Biochemist: The target is the flagellar protein FlgN from Paenibacillus, possibly just one domain of it. How does the starting 64-residue minibinder sit on it?

Target sequence: MSLLQVTHAMGQLVELHEQFINVGEEKKQAIMSNDIGIITQCVAKEMQLVKKVNTVEEQRVNGVYSFLQEKGIRSQLNLTITEMTRLVFDPEERNQLVALQTTLYDRLTQLKELNAINKDLIEQSLTFIDYSMNLIINQPEDHMIYQDPSKQKLDIPNRSYFDSRA

Starting design: MPSSIFEDDDETEKLADRIYRKAEELSDLDPDAAAYALALAEAVMSDLYIEEKVERFFRELDIR

Predicted starting complex, target first:
Amino acid sequence: MSLLQVTHAMGQLVELHEQFINVGEEKKQAIMSNDIGIITQCVAKEMQLVKKVNTVEEQRVNGVYSFLQEKGIRSQLNLTITEMTRLVFDPEERNQLVALQTTLYDRLTQLKELNAINKDLIEQSLTFIDYSMNLIINQPEDHMIYQDPSKQKLDIPNRSYFDSRA
Amino acid sequence: MPSSIFEDDDETEKLADRIYRKAEELSDLDPDAAAYALALAEAVMSDLYIEEKVERFFRELDIR
């Protein structure tokens, strides 16, 4: 009975992390297109997903605890999934638990890679903001080389960039 | 894999703080740029929470 609570919660964790990946890919596109509204929506979705993951993880931990009580093991330690598989003697039940563990690992790995990409994009966008800020502040002649350009006045693309009013 | 996202949570938190301060500086000069900076800062903080959660899952689940 409590083994089903654990495997059910792990299935839900897999689904939630798939949703994290989908939101993170939407966020990547929004960062690339400078869409403030979509970035903000993605962040809100991510915060909601974190809350859902916390709830389901509590259910998983409670299931592990109940599993130990069914085995007559009175312990306050939370078993890892690897440790729990060593206490599941039915091969089919053990294989199901291992399959869920492997799938969750794959989703977590994908999410970690996606977040690294999004961090790099954010850092590039911040560099662009810093450049635009320097152009605004330094429009006087403080940096004549910086103003060499009638091309610096082509910072209108910077203004068009922000004028999109995402 | 151990925690490698942003490599150091303190550095990521400092990055978000720098962005918030830049957004404040921009608010008088270019409010649209300030709004974009704030959105990026919130995205960095969200990524920090997600990566801390992912790292905890790798350790607490002991998946491999």

Structural biologist: All structures and outcomes here are predictions, with no measured affinities behind them. The binder's first helix lays L15, I19 and L26 along target E123, L126 and M133. Its second follows a largely hydrophobic track: L40 and V44 meet target I122, I50 meets F20 and L111, and V54, F57 and F58 gather around L108. Binder K22 and D47 form salt bridges with target D130 and K27.

Biochemist: With that as the parent sequence, is E25Q worth pursuing?

Structural biologist: Not for binding, which is predicted to be unchanged. E25, in the first helix, rests against target M133, while the uncharged glutamine finds no lasting partner. That contact seems dispensable, but the swap isn't kept.

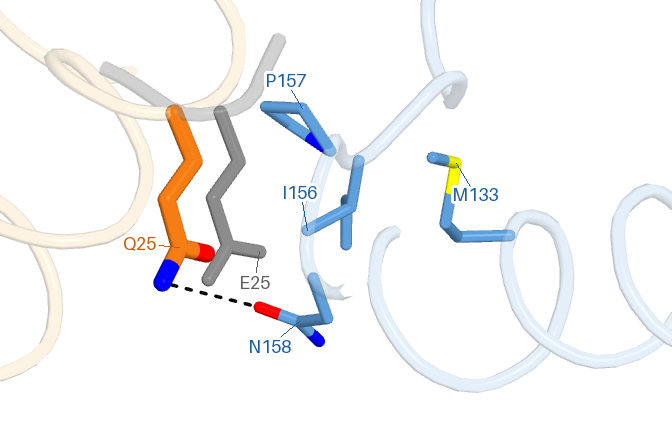
E25Q near target M133, I156, P157 and N158, with the old side chain gray, the new one orange and target residues blue. In every panel, a dashed line is a polar contact in that particular model; the discussion ignores those that don't recur across predictions.

Biochemist: Characterise the effect of L29K.

Structural biologist: Neutral in the prediction, so the parent stays. Leucine lies against target I137, whereas lysine only grazes I136. Trading this hydrophobic contact for a charge costs little, which suggests a peripheral position.

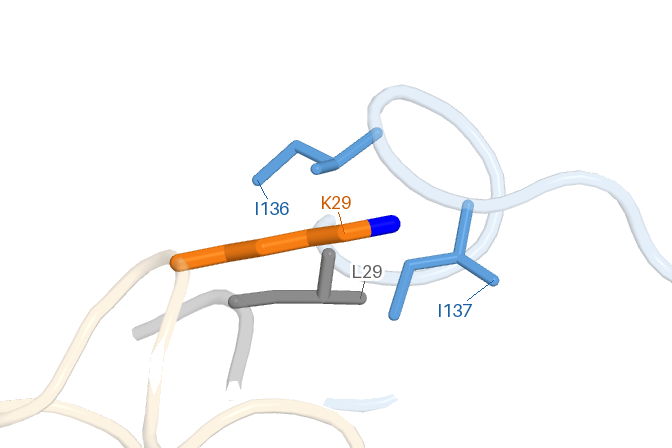
L29K beside target I136 and I137.

Biochemist: How would A33L/Y36L change the interaction?

Structural biologist: It is predicted to strengthen it, and this becomes the parent sequence. In the second helix, A33 has no regular partner, while leucine just reaches target F128, S132 and I136. L36 gives up tyrosine's hydrogen bonds to target N34 and S125 and its contact with I39, but still touches N34, I36 and I129. Leucines may suit this mostly nonpolar patch, though neither swap can be credited separately.

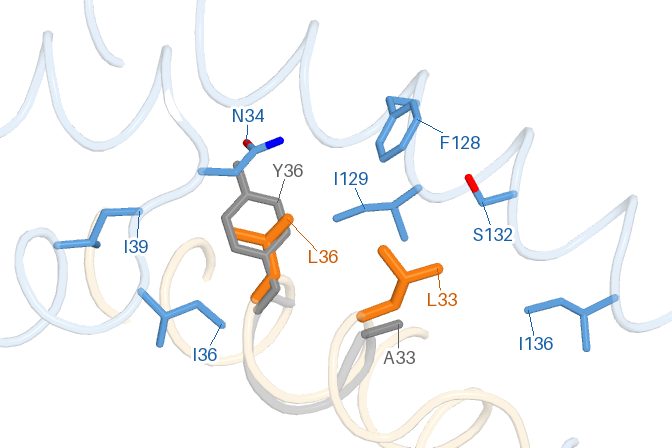
A33L/Y36L among target N34, I36, I39, F128, I129, S132 and I136.

Biochemist: What's the binding outcome of E24D/E60D?

Structural biologist: No meaningful shift is predicted, and neither is kept. Binder position 24 stays off the target. In the parent, binder E60 pairs with target R60 but also sits near the like-charged E57. The shorter aspartate loses the salt bridge and stays near E57. Elsewhere, binder L33 settles against target I129.

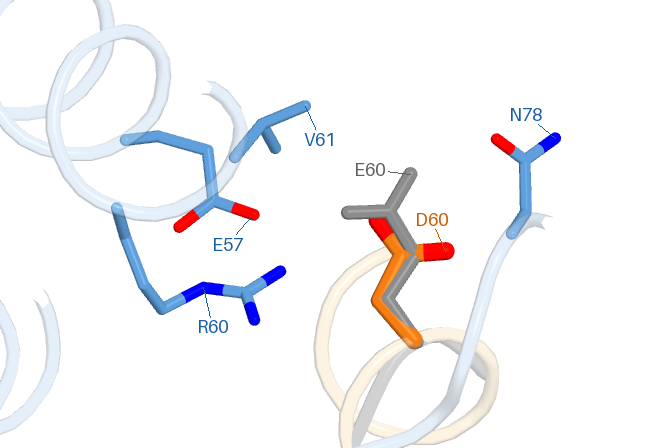
E60D near target E57, R60, V61 and N78.

Biochemist: Is A39F/E60D worth pursuing?

Structural biologist: No, it is predicted to bind far worse and is dropped. Binder A39 fits against target I39, while phenylalanine meets I36 and T40 instead, and binder D30 loses target I136. D60 keeps the R60 salt bridge this time and adds a backbone hydrogen bond with target I81. Since E60D was tolerated in the previous round, I suspect the ring crowds a tight spot, but this pair doesn't isolate it.

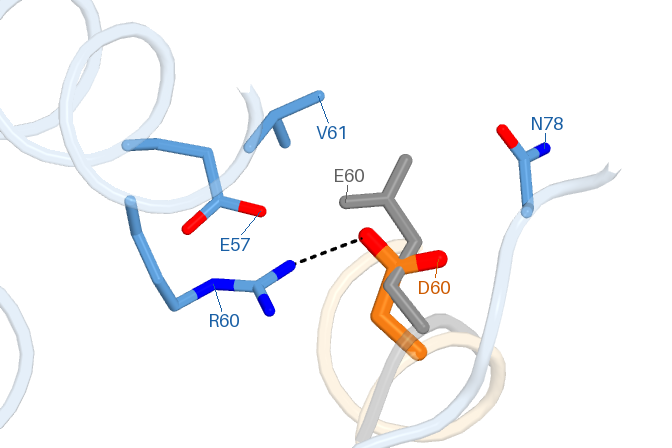
The E60D swap of A39F/E60D, with target E57, R60, V61 and N78.

Biochemist: Characterise what L15F does.

Structural biologist: Modelled binding is unaltered, so L15 stays. Leucine touches target K119 and E123, whereas the ring lies farther along, on L126, T127 and D130. Binder I5 gains contacts with target E123 and Q124, while binder T12, A39 and L61 lose theirs with K119, I39 and I81. The gains and losses may cancel.

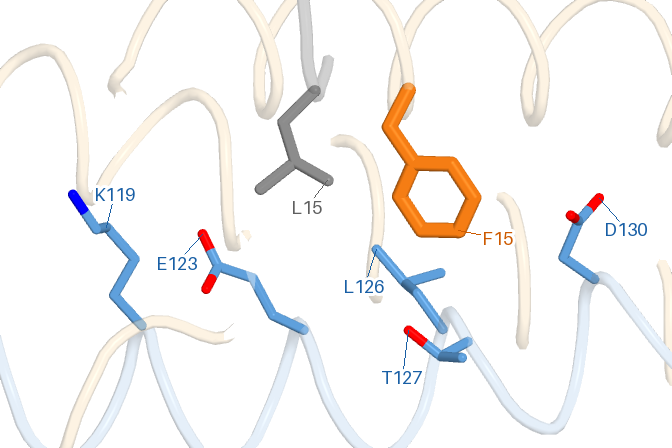
L15F alongside target K119, E123, L126, T127 and D130.

Biochemist: How would E55L affect the interaction?

Structural biologist: It likely wouldn't change it, by the prediction, and isn't adopted. This second-helix glutamate forms a salt bridge with target K112, and leucine substitutes packing against L111 and K112. Nearby, binder I50 loses target L111, and V54 exchanges L108 for H17. Lysine offers both a charge and a greasy stem, which may be why either residue serves.

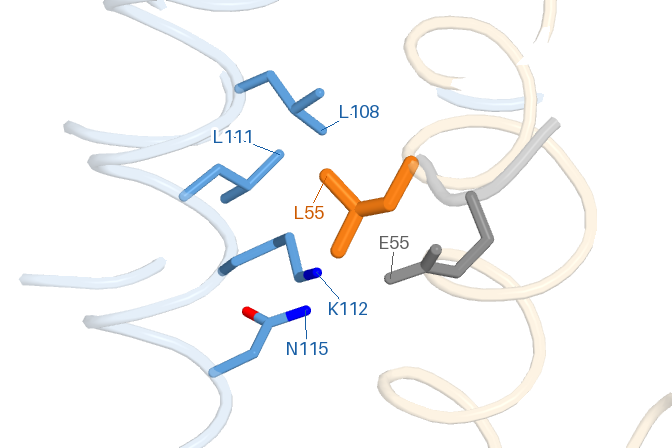
E55L with target L108, L111, K112 and N115.

Biochemist: What's the outcome of Y49F/F58V?

Structural biologist: Computed binding stays about level, and the parent stands. Without its hydroxyl, binder residue 49 keeps target M47 but loses V50. Shrinking F58 to valine keeps target L108 but gives up Y105, which binder L61 picks up, perhaps in compensation. Binder D62 also gains a hydrogen bond to target T80.

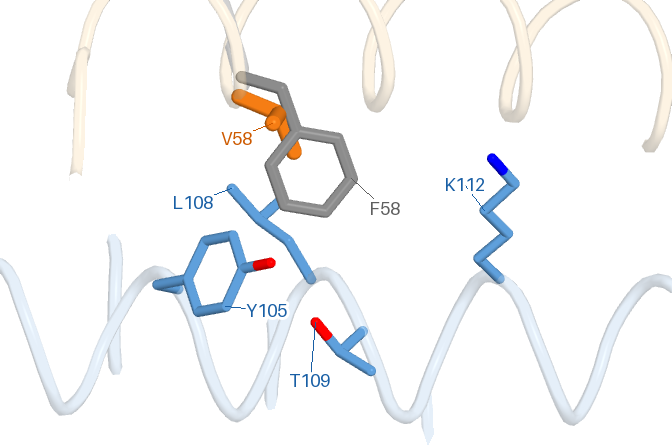
F58V with target Y105, L108, T109 and K112.

Biochemist: Is F57I worth pursuing?

Structural biologist: Yes, it is expected to bind better and joins the parent sequence. The phenylalanine touches target L13, H17, V53, E57 and L108, and isoleucine retains only L108. However, binder L61 gains target Q101 and Y105, L33 gains I129, and binder E60 no longer sits near target E57. I infer that the smaller side chain lets this end of the helix seat more comfortably.

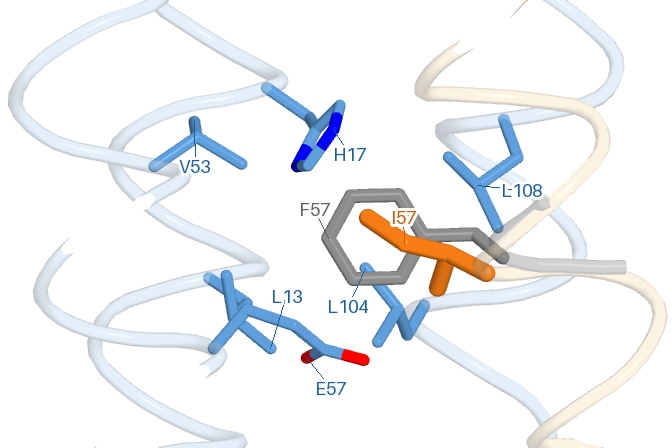
F57I amid target L13, H17, V53, E57, L104 and L108.

Biochemist: Characterise the effect of A43S.

Structural biologist: Favourable: predicted binding improves, and it is carried forward with A33L/Y36L/F57I. Midway along the second helix, alanine merely brushes target K27, I39, V43 and I122. Serine lies against K27 and hydrogen-bonds to it, plausibly giving that lysine a polar partner while adding little bulk.

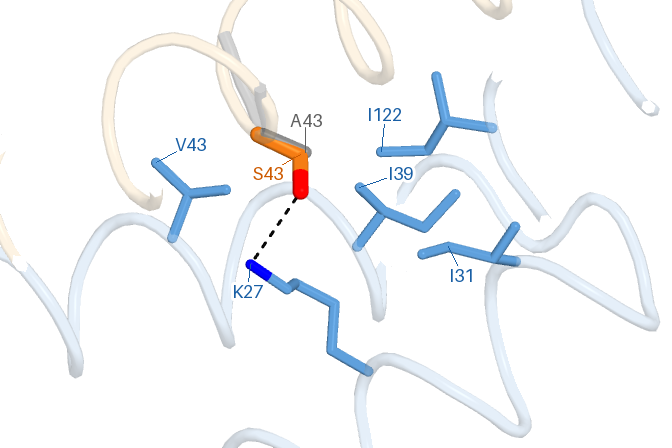
A43S near target K27, I31, I39, V43 and I122.

Biochemist: How would V44N change things?

Structural biologist: It would weaken modelled binding, so valine stays. V44 packs against target I122, while asparagine only skims I122 and K119. Binder D47 gains a hydrogen bond to target N115 involving the backbone, but first-helix T12 and L15 lose target K119, and E25 loses M133. A polar amide is probably a poor match for the isoleucine surface.

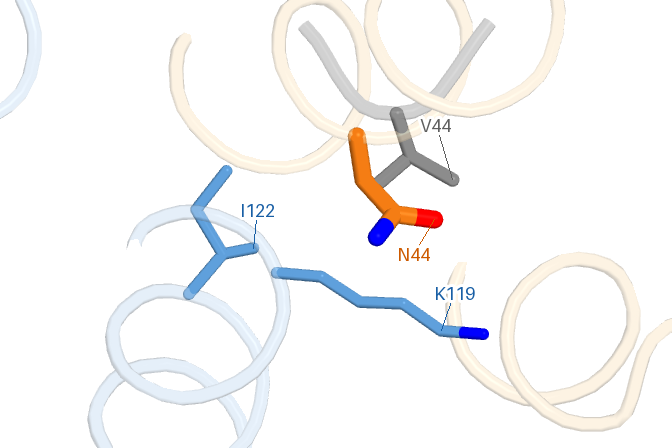
V44N facing target K119 and I122.

Biochemist: What's the binding outcome of E60A/R64S?

Structural biologist: No real shift is predicted, and neither is retained. Alanine forfeits the salt bridge to target R60 but preserves the parent's main-chain hydrogen bond with target I81. Binder residue 64, at the tail's tip, makes no sustained contact either way.

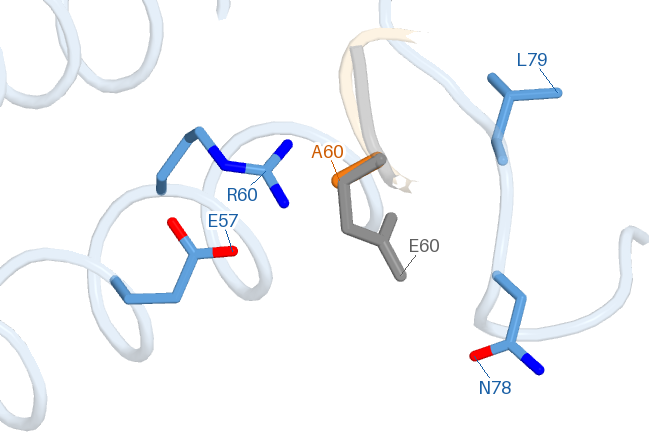
E60A near target E57, R60, N78 and L79.

Biochemist: Is E60G worth pursuing?

Structural biologist: Not for binding; the prediction is about the same, and E60 stays. Again the salt bridge goes and the bond to target I81 survives, since it needs no side chain. Binder D62 loses its hydrogen bond to target T80, while K53 and I57 gain packing on target N54 and E57. The charge at binder position 60 appears optional.

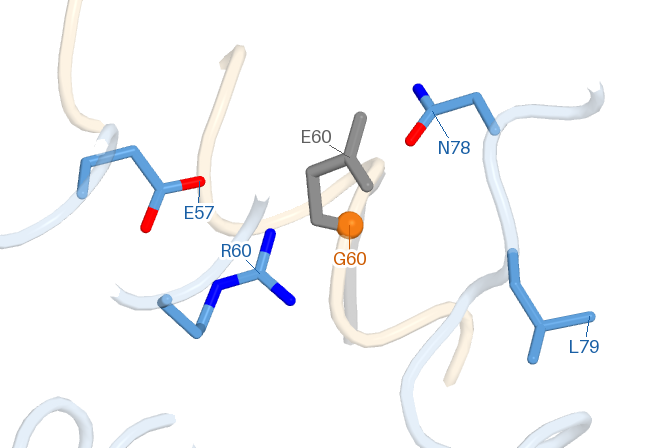
E60G near target E57, R60, N78 and L79.

Biochemist: Characterise F58E/D62G.

Structural biologist: Neutral for predicted binding, leaving the parent as it is. Glutamate at 58 loses target L108, still touches Y105 and forms a salt bridge with K112. In the tail, glycine sheds aspartate's hydrogen bond to target T80 and its packing on T80 and T82, but also the like-charge encounter with E83. The backbone bond to T82 remains. Each swap may trade a loss for a gain.

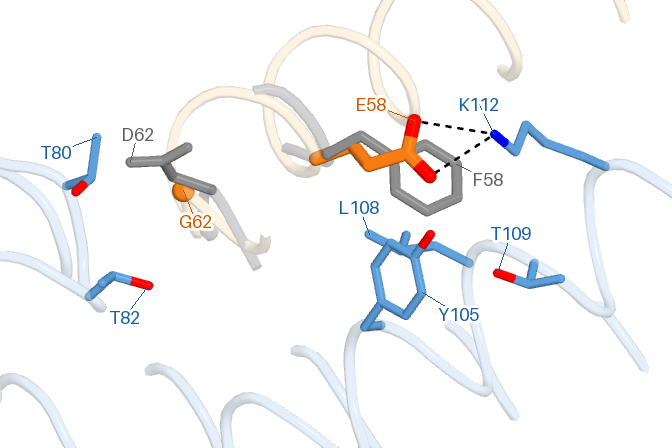
F58E/D62G with target T80, T82, Y105, L108, T109 and K112.

Biochemist: How would A39F/I50G change the interaction?

Structural biologist: It is predicted to weaken it greatly and is discarded. In the parent, A39 meets target I39, and I50 touches F20, E46 and L111. The variant can't be placed reliably, so its contacts offer no explanation. Glycine could leave a cavity and loosen the helix, and A39F has now appeared in two large drops, but their shares can't be separated.

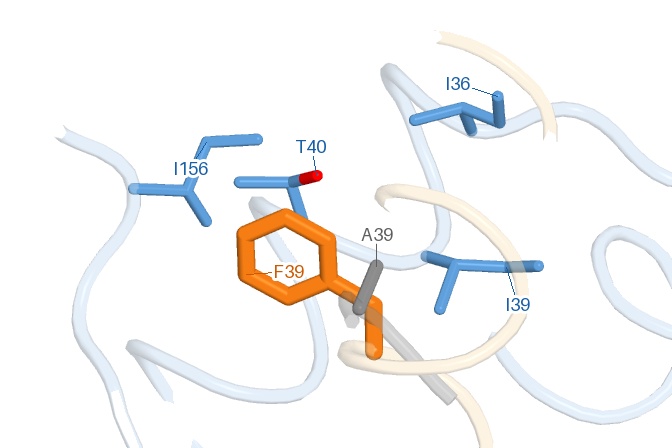
A39F with target I36, I39, T40 and I156.

Biochemist: What's the outcome of D47K?

Structural biologist: Little change in computed binding, so D47 remains. Aspartate pairs with target K27 but lies near the negative E46. Lysine leaves both and rests on target N115 and K119. Binder E51 gains a hydrogen bond to N115 as T12 loses its bond to K119. Losing an attraction and a repulsion together may even out.

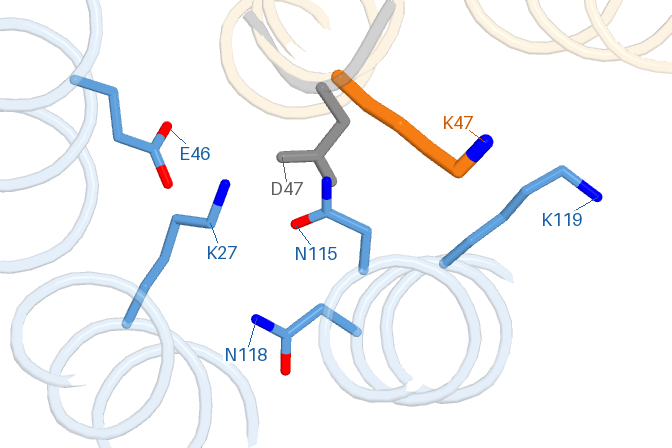
D47K among target K27, E46, N115, N118 and K119.

Biochemist: Is E42W worth pursuing?

Structural biologist: No, it is predicted to bind worse and isn't kept. This second-helix glutamate scarcely reaches target V43, whereas tryptophan packs against it. The added contact doesn't explain the decline.

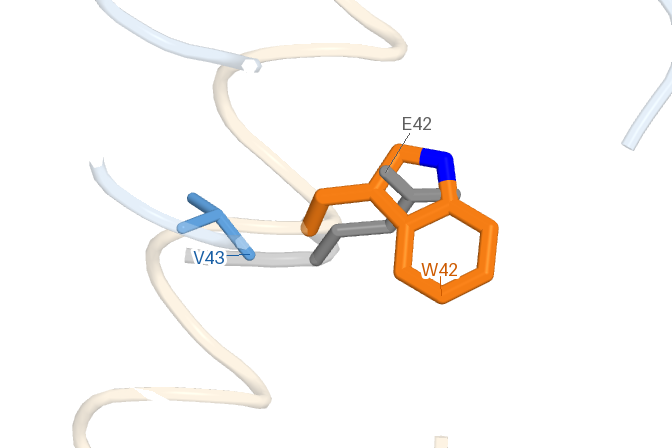
E42W beside target V43.

Biochemist: Which design comes out best overall?

Structural biologist: The one carrying A33L/Y36L/A43S/F57I. It is predicted to bind far better than the start, with a confidently modelled interface.

Final design: MPSSIFEDDDETEKLADRIYRKAEELSDLDPDLAALALALAESVMSDLYIEEKVERIFRELDIR

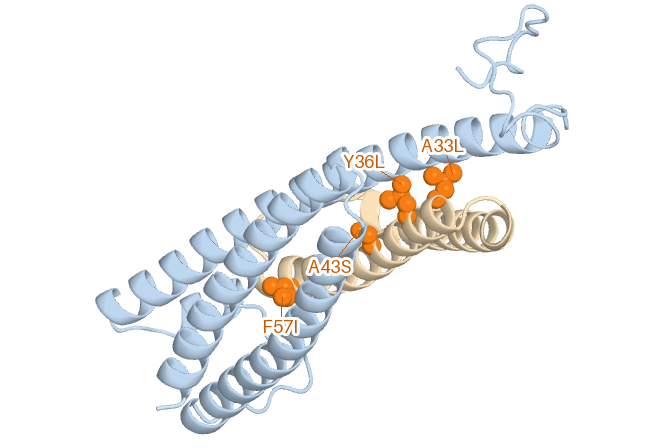
The final complex, with the target pale blue, the binder pale orange and side chains that differ from the start as orange spheres.

Biochemist: What does this target want from a binder?

Structural biologist: The predictions favor a second helix with a mostly aliphatic face. Binder L33 and L36, supported as a pair, cover target I129; L40 and V44 meet I122; I50 meets F20 and L111; and V54, I57 and L61 line the stretch around L104 and L108. Isoleucine is preferred to phenylalanine at 57, and serine to alanine at 43, facing target K27. The first helix adds contacts along target L126 and M133, and main-chain bonds attach the binder's far end to target I81 and T82.

Binder positions 15, 25, 29, 47, 55, 58 and 60 tolerate the changes tried, so individual salt bridges look negotiable. The predictions argue against asparagine at 44 and tryptophan at 42 and, on evidence from paired swaps only, for keeping 39 small and avoiding glycine at 50.